User: Here is the target, a bacterial Lcl C-terminal domain-containing protein: MKKWVAISLLLLFSMGCSATKEVQVKEIGRTQRFVAYDNGIVKDLTTGLMWAAEDNGGAITWDEAKTYCRNYRVGGYEDWRMPTTEELKGLYNPRFRDPYPLAEGCKGVCHITRFIQLSCCPVWSWDGISEVETFFHFNLGPADWRDQSLETNHPRALPVRNN

And here is the starting nanobody: QVQLVESGGGLVQAGGSLRLSCAASGFTVSNSYGRWYRQAPGKEREWVAAILRFGGTTYYADSVKGRFTISRDNAKNTVYLQMNSLKPEDTAVYYCNVVKVDYDSPSASYWGQGTQVTVSA

Folding the sequences together gives this model.
């Protein structure tokens, strides 16, 4: 494509390289607060955050969860990260009581929108510079996040990104 | 009306391979979670592998990483577990689990009846 010809033909091309990619993302669910898309993203309209629609599906260490979130590419985004404890607390609502089939060995109800599927209720968090590994438990709710007992709690990775 | 049927189990020598199949009927496995669990005699059922709904992402228990591969074939409505480099400690009944996500009604979890895998020394 010639540069001056590209300008006169901008109706056919929106950008200088592969900018005419025709990706359609369908909305497949909506509440007043959350919008779910068929590409595996959930937008939280209250916070402006984007969440993965699903966790990693199994037990994972905190270090591996950080790497999992950093390497997440759903939606074509490259800036996924491990959520903070406060971001996870922001998803918690005891009125979210829809049963979801949890992974074997996981018990209870995860009090989170049914648009986000957790395989177990504890989710790893990273609150910044601290070396303290933290998690938030969607069954127990706003509890002291400094409890690091893992014998019965196998936290998952749930990627988040800024919109 | 929903059914999952596992197949492909059997007796194999250590170092061998087996491929398990989990065929679904009454719903489609597209956009569902696929999972494999196993239970050895006298032990609790343990998770083995998962294939997520989006992006083709897979995740494995440490004990099987690098040896087992989970996959989904939407055209055949089947979830698979390819098991390579089998060890006697892999001996168990293997269960398929599929979670169908539905945004208009509660999500549901379905289990197969299991298929025996026996790995001889």
């Amino acid at each position: 494509m010639k540069k001056w010809v590209a300008i006169s033909l901008l109706l056919l091309f929106s950008m200088g390289c592969s900018a005419t990619k025709e990706v359609q993302v369908k909305e497949i669910g909506r509440t007043q607060r959350f919008v779910a898309y068929d590409n595996g993203i959930v937008k939280d309209l209250t916070t402006g955050l984007m969440w993965a629609a699903e966790d990693n599906g199994g037990a994972i260490t905190w270090d591996e969860a950080k790497t999992y979130c950093r390497n997440y590419r759903v939606g074509g985004y490259e800036d996924w990260r491990m959520p903070t404890t406060e971001e996870l607390k922001g998803l918690y609502n005891p009125r979210f009581r829809d049963p979801y089939p949890l992974a074997e060995g996981c018990k209870g109800v995860c009090h989170i929108t049914r648009f986000i599927q957790l395989s177990c209720c504890p989710v790893w968090s990273w609150d910044g510079i601290s070396e303290v590994e933290t998690f938030f438990h969607f069954n127990l709710g706003p509890a002291d996040w400094r409890d690091q007992s893992l014998e019965t709690n196998h936290p998952r990775a749930l990627p988040v990104r800024n919109n | 009306q929903v059914q999952l049927v596992e197949s492909g189990g059997g007796l194999v020598q250590a170092g061998g391979s087996l491929r398990l199949s989990c065929a679904a009927s009454g719903f489609t496995v597209s956009n569902s979670y696929g999972r494999w669990y196993r239970q050895a005699p006298g032990k609790e059922r343990e998770w083995v592998a998962a294939i997520l709904r989006f992006g083709g992402t897979t995740y494995y228990a440490d004990s099987v990483k690098g040896r087992f591969t989970i996959s989904r074939d939407n055209a055949k409505n089947t979830v698979y577990l390819q098991m390579n480099s089998l060890k006697p400690e892999d001996t168990a009944v293997y269960y398929c689990n599929v979670v169908k996500v539905d945004y208009d009604s509660p999500s549901a979890s379905y289990w197969g009846q299991g298929t025996q895998v026996t790995v001889s020394a």

Where do they meet?

Model: The site is mostly target loops, including 53–60, 100–104 and the stretch around Q117, bordered by strand residues such as I28 and helical E64 and Y68. The nanobody uses all three CDRs and some framework. Numbering is sequential along each chain, not an antibody scheme. All structures and changes in binding here are computed, not measured.

User: Does the replacement T57I compromise binding relative to the starting design?

Model: No, it's a predicted improvement, and becomes the best design so far. In CDR2, threonine rests against target Y68, while isoleucine reaches Y72 as well. A larger nonpolar side chain probably suits these aromatic rings.

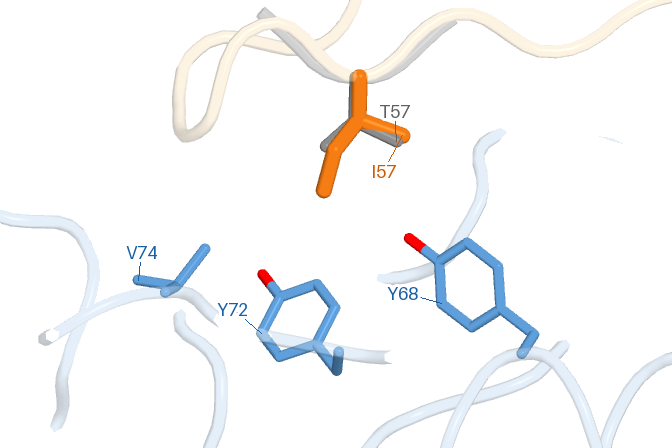
T57I in close-up, with the old side chain gray, the new one orange, and target Y68, Y72 and V74 blue. These views use one predicted model apiece and draw its polar contacts as dashes; a bond that most other predictions lack is treated as absent in the text.

User: Is F54I a neutral change?

Model: No, it's predicted to be highly detrimental. The CDR2 phenylalanine lies against target N39, G40 and E54, and its backbone hydrogen-bonds to E54. With isoleucine, no reliable complex emerges, suggesting that greasiness alone cannot replace the flat ring.

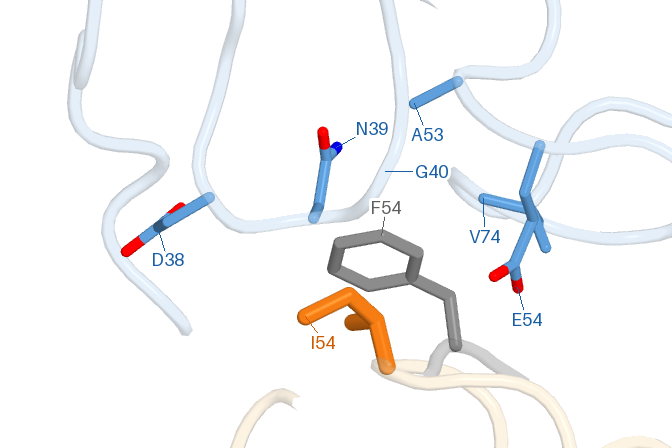
F54I overlaid on the earlier pose, near target N39, G40 and E54.

User: Can a variant with R53E, G55D, Y103V and S109P out-bind the best design so far?

Model: No, it's predicted to fall far short, with no dependable placement. Binder R53 forms a salt bridge with target E54, so new acids at 53 and 55 could be repelled. Valine also removes the CDR3 ring covering target I28, A36 and F115. Any of the replacements could be responsible.

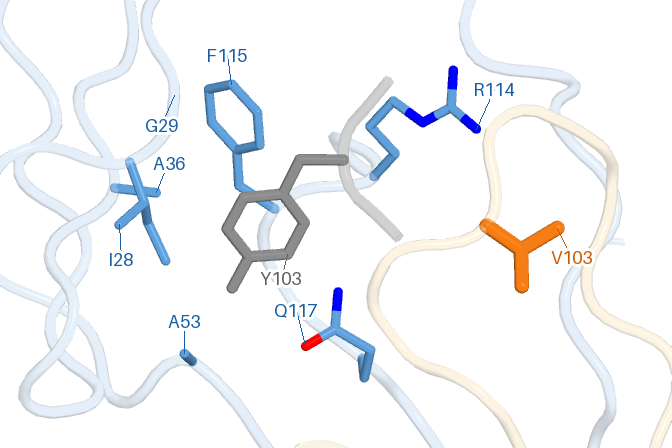
Y103V overlaid on the earlier pose, near target I28, A36 and F115.

User: Do R53K, S105G, S107P and S109N together weaken the hold on the target?

Model: Yes, the predicted hold is much weaker, and the docking uncertain. Lysine keeps the charge but may not reproduce arginine's hydrogen bond to target Q117. The CDR3 serines contact target R114, Y100 and P101, and glycine and proline could reshape that loop. These effects can't be separated.

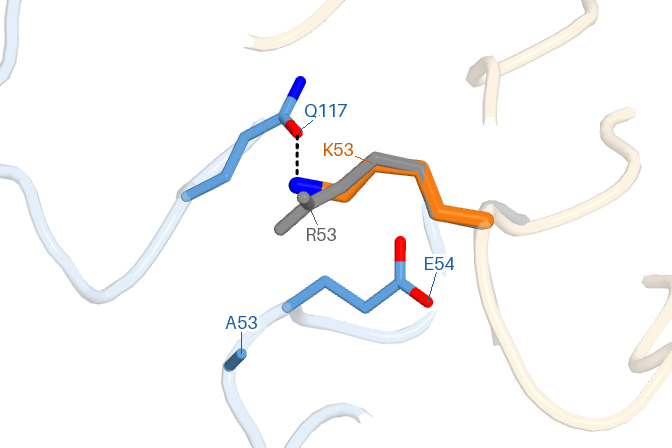
R53K beside target A53, E54 and Q117.

User: Does V101S compromise binding?

Model: Yes, severely, according to the prediction. This CDR3 valine sits against target Q117, and serine leaves no convincing bound arrangement. Valine's branched, nonpolar side chain may both fill that space and steady the loop.

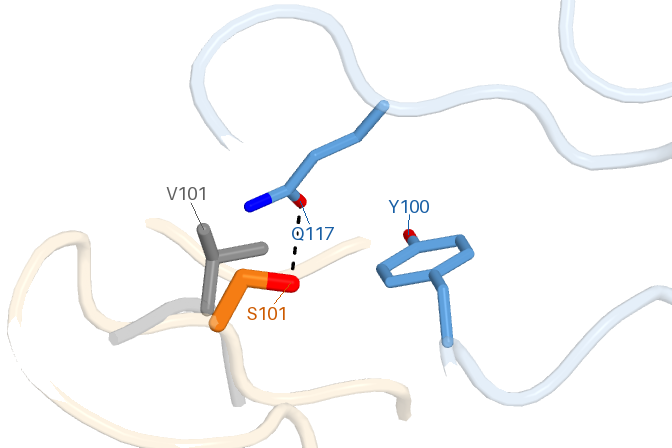
V101S beside target Y100 and Q117.

User: Is F54T neutral for binding?

Model: No, the modelled loss is large, and the binder finds no clear position. Threonine is small and polar and, like isoleucine, probably cannot cover target N39, G40 and E54 as the ring does.

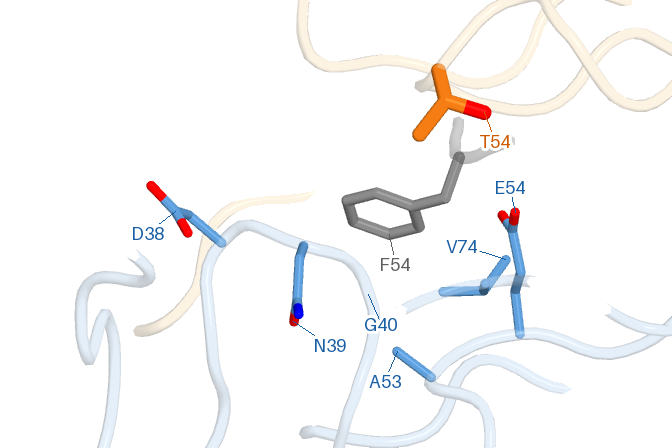
F54T overlaid on the earlier pose, near target N39, G40 and E54.

User: Can Y103W out-bind the best design so far?

Model: No, it's predicted to fall short. Tryptophan keeps target I28 and F115 and adds a backbone hydrogen bond to R114, but loses A36. Elsewhere, binder Y33 loses its hydrogen bond to the backbone of target G57. The bulkier ring may fit this patch less well.

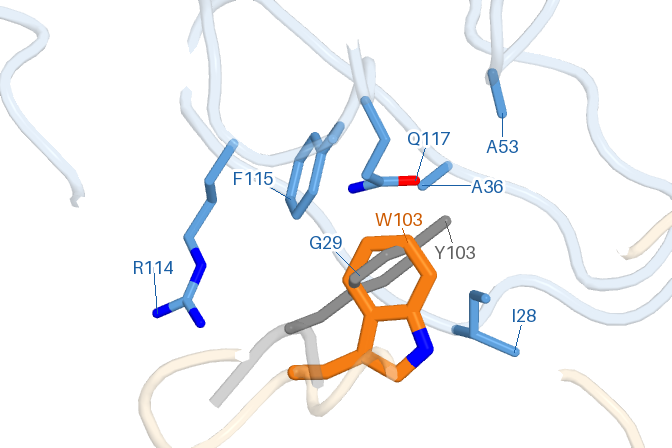
Y103W beside target I28, A36, R114 and F115.

User: Does Y33I loosen the hold?

Model: No, the predicted hold becomes firmer, making this the best design so far. The CDR1 tyrosine touches target G57 and hydrogen-bonds to its backbone, whereas isoleucine only grazes target E54 and Y100. Meanwhile, binder K65 gains a salt bridge with target E64, and binder S107 meets target P101. Perhaps the smaller residue lets the whole nanobody settle better.

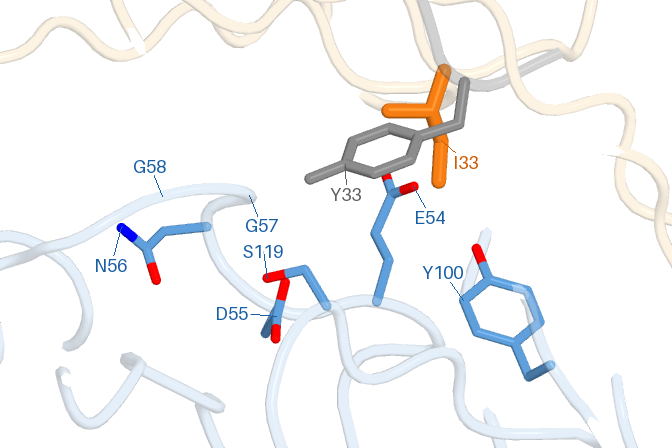
Y33I beside target E54, G57 and Y100.

User: Does F54K compromise binding?

Model: Yes, the prediction is far worse, with no trustworthy complex. Lysine could in principle pair with target E54, but a flexible, charged chain seems a poor substitute for a ring lying across target N39 and G40.

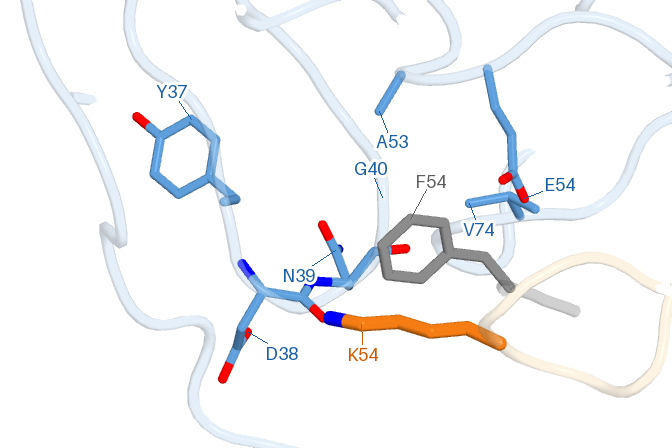
F54K overlaid on the earlier pose, near target N39, G40 and E54.

User: Is S109A a neutral change?

Model: Yes, it's about neutral in the prediction, and isn't carried forward. Either residue at this CDR3 position rests on target P101, so the hydroxyl appears dispensable.

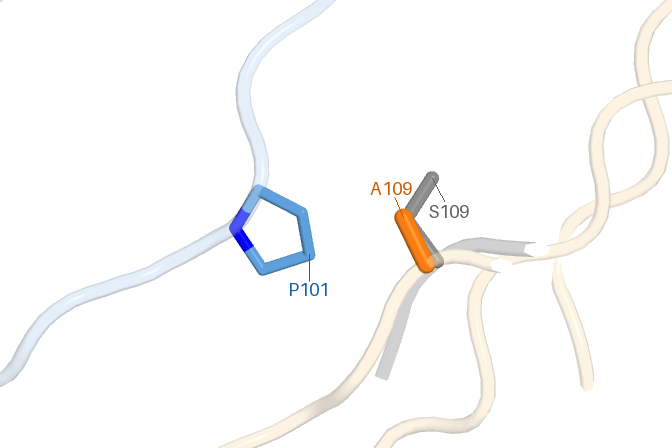
S109A beside target P101.

User: Can R53L, F54Y, V101I and S105G together out-bind the best design so far?

Model: No, predicted binding falls far short, and the placement is unresolved. Leucine cannot make arginine's side-chain bonds to target E54 and Q117. F54Y and V101I look conservative, but enlarge residues already touching the target, and glycine may loosen CDR3. No single cause stands out.

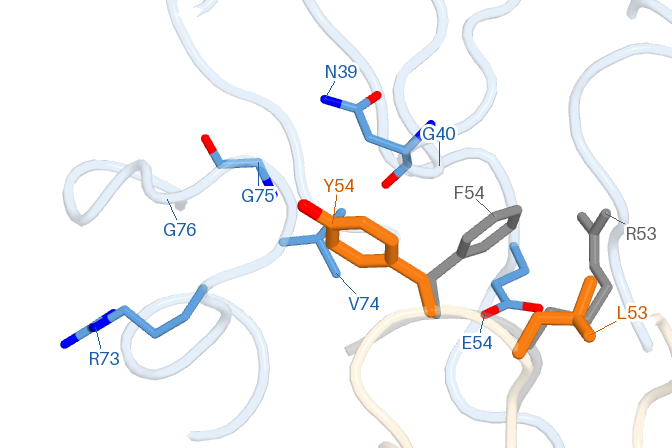
F54Y and R53L overlaid on the earlier pose, near target N39, G40, E54 and V74.

User: Do R35D, Y59D, Y103S and S109L reduce the hold?

Model: Yes, the computed hold drops sharply, with no credible docking. Binder Y59 touches target I60 and hydrogen-bonds to E64, which aspartate might repel. R35D reverses a charge at the edge of contact, and Y103S strips the ring from target I28, A36 and F115. The damage may be shared.

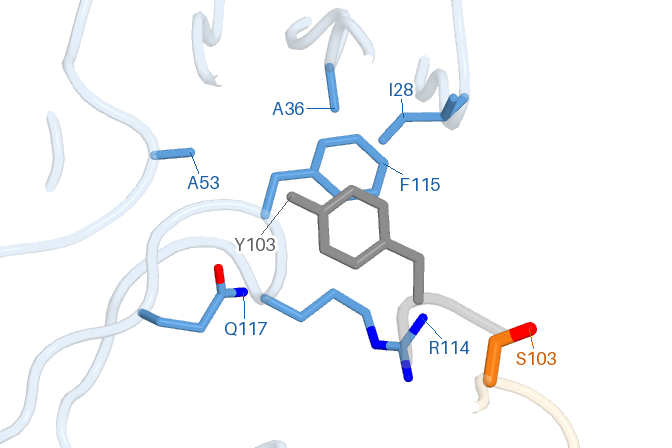
Y103S overlaid on the earlier pose, near target I28, A36 and F115.

User: Do G55R, I57V, V101P and Y103K compromise binding?

Model: Yes, heavily, in a prediction that yields no reliable complex. Arginine adds bulk near target V74, valine shortens the reach toward Y72, proline constrains the loop at Q117, and lysine brings charge to the nonpolar I28 patch. Each is plausible, but none is tested alone.

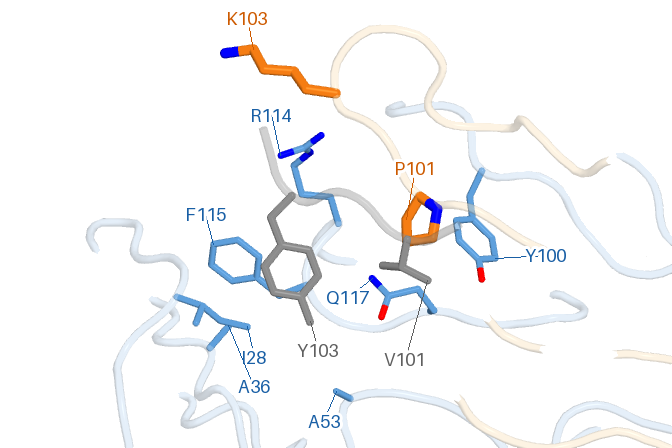
Y103K and V101P overlaid on the earlier pose, near target I28, F115 and Q117.

User: Is the combination of L52N, P106G, S107A and A108P neutral?

Model: No, it's expected to be very detrimental, and the binding mode is unclear. Binder L52 in CDR2 nestles against target E54 and N56, packing that polar asparagine may not supply. Moving a proline could also redirect CDR3 near target Y100 and P101.

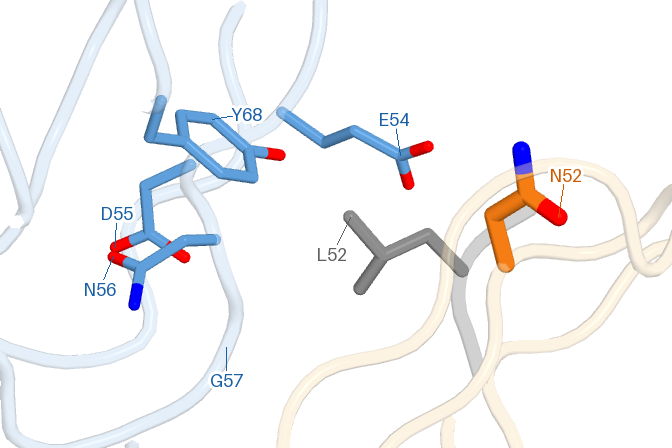
L52N overlaid on the earlier pose, near target E54 and N56.

User: Can I33V, Y103F, S105T and S109A together out-bind the best design so far?

Model: Yes, they're predicted to, and all are carried forward. Phenylalanine keeps tyrosine's contacts with target I28, A36 and F115 and its backbone hydrogen bond to R114. Binder V33 and A109 touch what their predecessors did, while T105 gives up serine's backbone bond to target R114. Dropping a hydroxyl beside a nonpolar patch might help, but the contacts don't explain the gain.

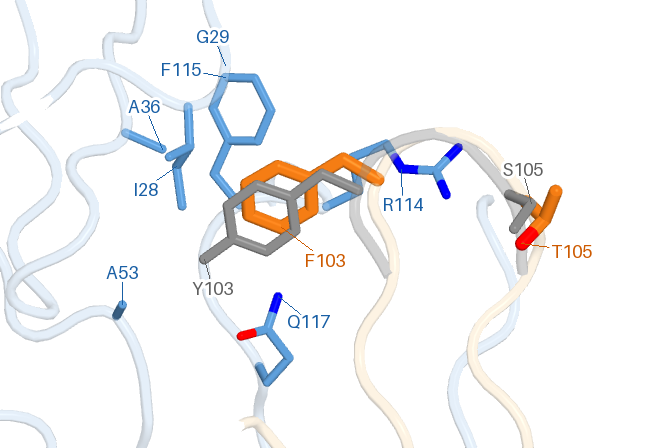
Y103F and S105T beside target I28, A36, R114 and F115.

User: Do R35T, V101L, P106I and A109L weaken the hold?

Model: Yes, the predicted hold is greatly reduced, and the nanobody binds in a different orientation. Binder position 35 loses its hydrogen bond to the backbone of target G57, position 109 leaves target P101, and position 101 moves from target Q117 to G128. The leucines may be too large for the original fit, though neither is isolated.

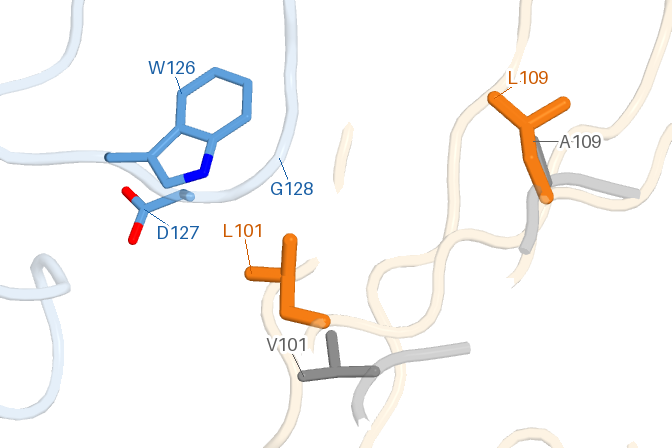
V101L and A109L, with the old binder overlaid on the new pose, near target W126, D127 and G128.

User: Do S32A, T105S, S107A and A109S compromise binding?

Model: Yes, predicted binding is worse. Yet binder S105 regains its backbone bond to target R114, binder A107 adds target P101 to Y100, and binder R53 gains a hydrogen bond to the backbone of target A53. Binder position 109 stays on target P101, and position 32 makes no lasting contact either way. The contacts don't account for the decline.

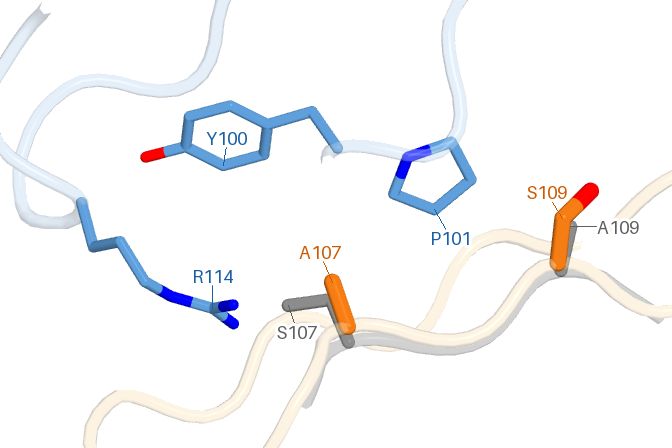
S107A and A109S beside target Y100, P101 and R114.

User: Is F103R a neutral change?

Model: No, it's predicted to be strongly detrimental, leaving no well-defined complex. Arginine replaces the ring on target I28, A36 and F115 with a positive charge, probably unwelcome on a nonpolar surface next to target R114.

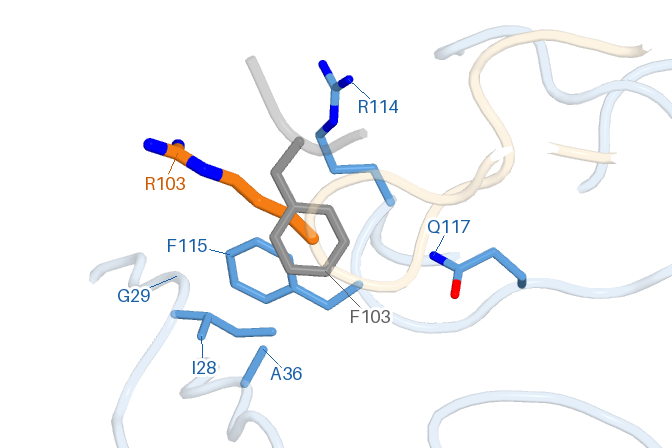
F103R overlaid on the earlier pose, near target I28, A36, R114 and F115.

User: Which design is best overall?

Model: The one carrying Y33V, T57I, Y103F, S105T and S109A, which is predicted to bind far better than the start, through a confidently modelled interface: QVQLVESGGGLVQAGGSLRLSCAASGFTVSNSVGRWYRQAPGKEREWVAAILRFGGITYYADSVKGRFTISRDNAKNTVYLQMNSLKPEDTAVYYCNVVKVDFDTPSAAYWGQGTQVTVSA

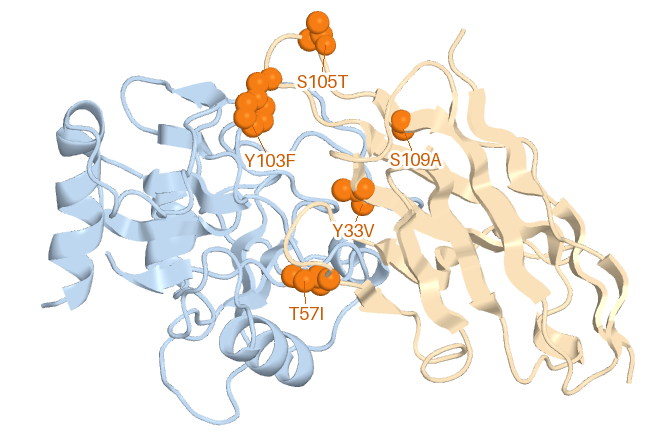
The final complex, with the target pale blue, the binder pale orange and the changed side chains as orange spheres.

User: What does this target want from a binder?

Model: The predictions favor phenylalanine at binder position 54, against target N39, G40 and E54, and a phenylalanine or tyrosine ring at 103, over target I28, A36 and F115. They favor valine at 101 against target Q117, isoleucine at 57 against target Y68 and Y72, and a modest aliphatic residue rather than tyrosine at 33. Alanine or serine at 109 fits against target P101.

Binder R35, L52, R53 and Y59 engage the target's 53–60 loop, with R53 also reaching target Q117 and Y59 reaching E64. They seem worth keeping, though they are only ever changed alongside other residues. Framework Y37 and W47, never varied, meet target E104 and G58.

The predictions argue against isoleucine, threonine or lysine at 54, serine at 101, and tryptophan or arginine at 103. Less certainly, they discourage acids facing target E54 or E64, and adding or moving prolines and glycines in CDR3. Overall they favor well-sized nonpolar side chains, and extra hydrogen bonds alone don't guarantee better predicted binding.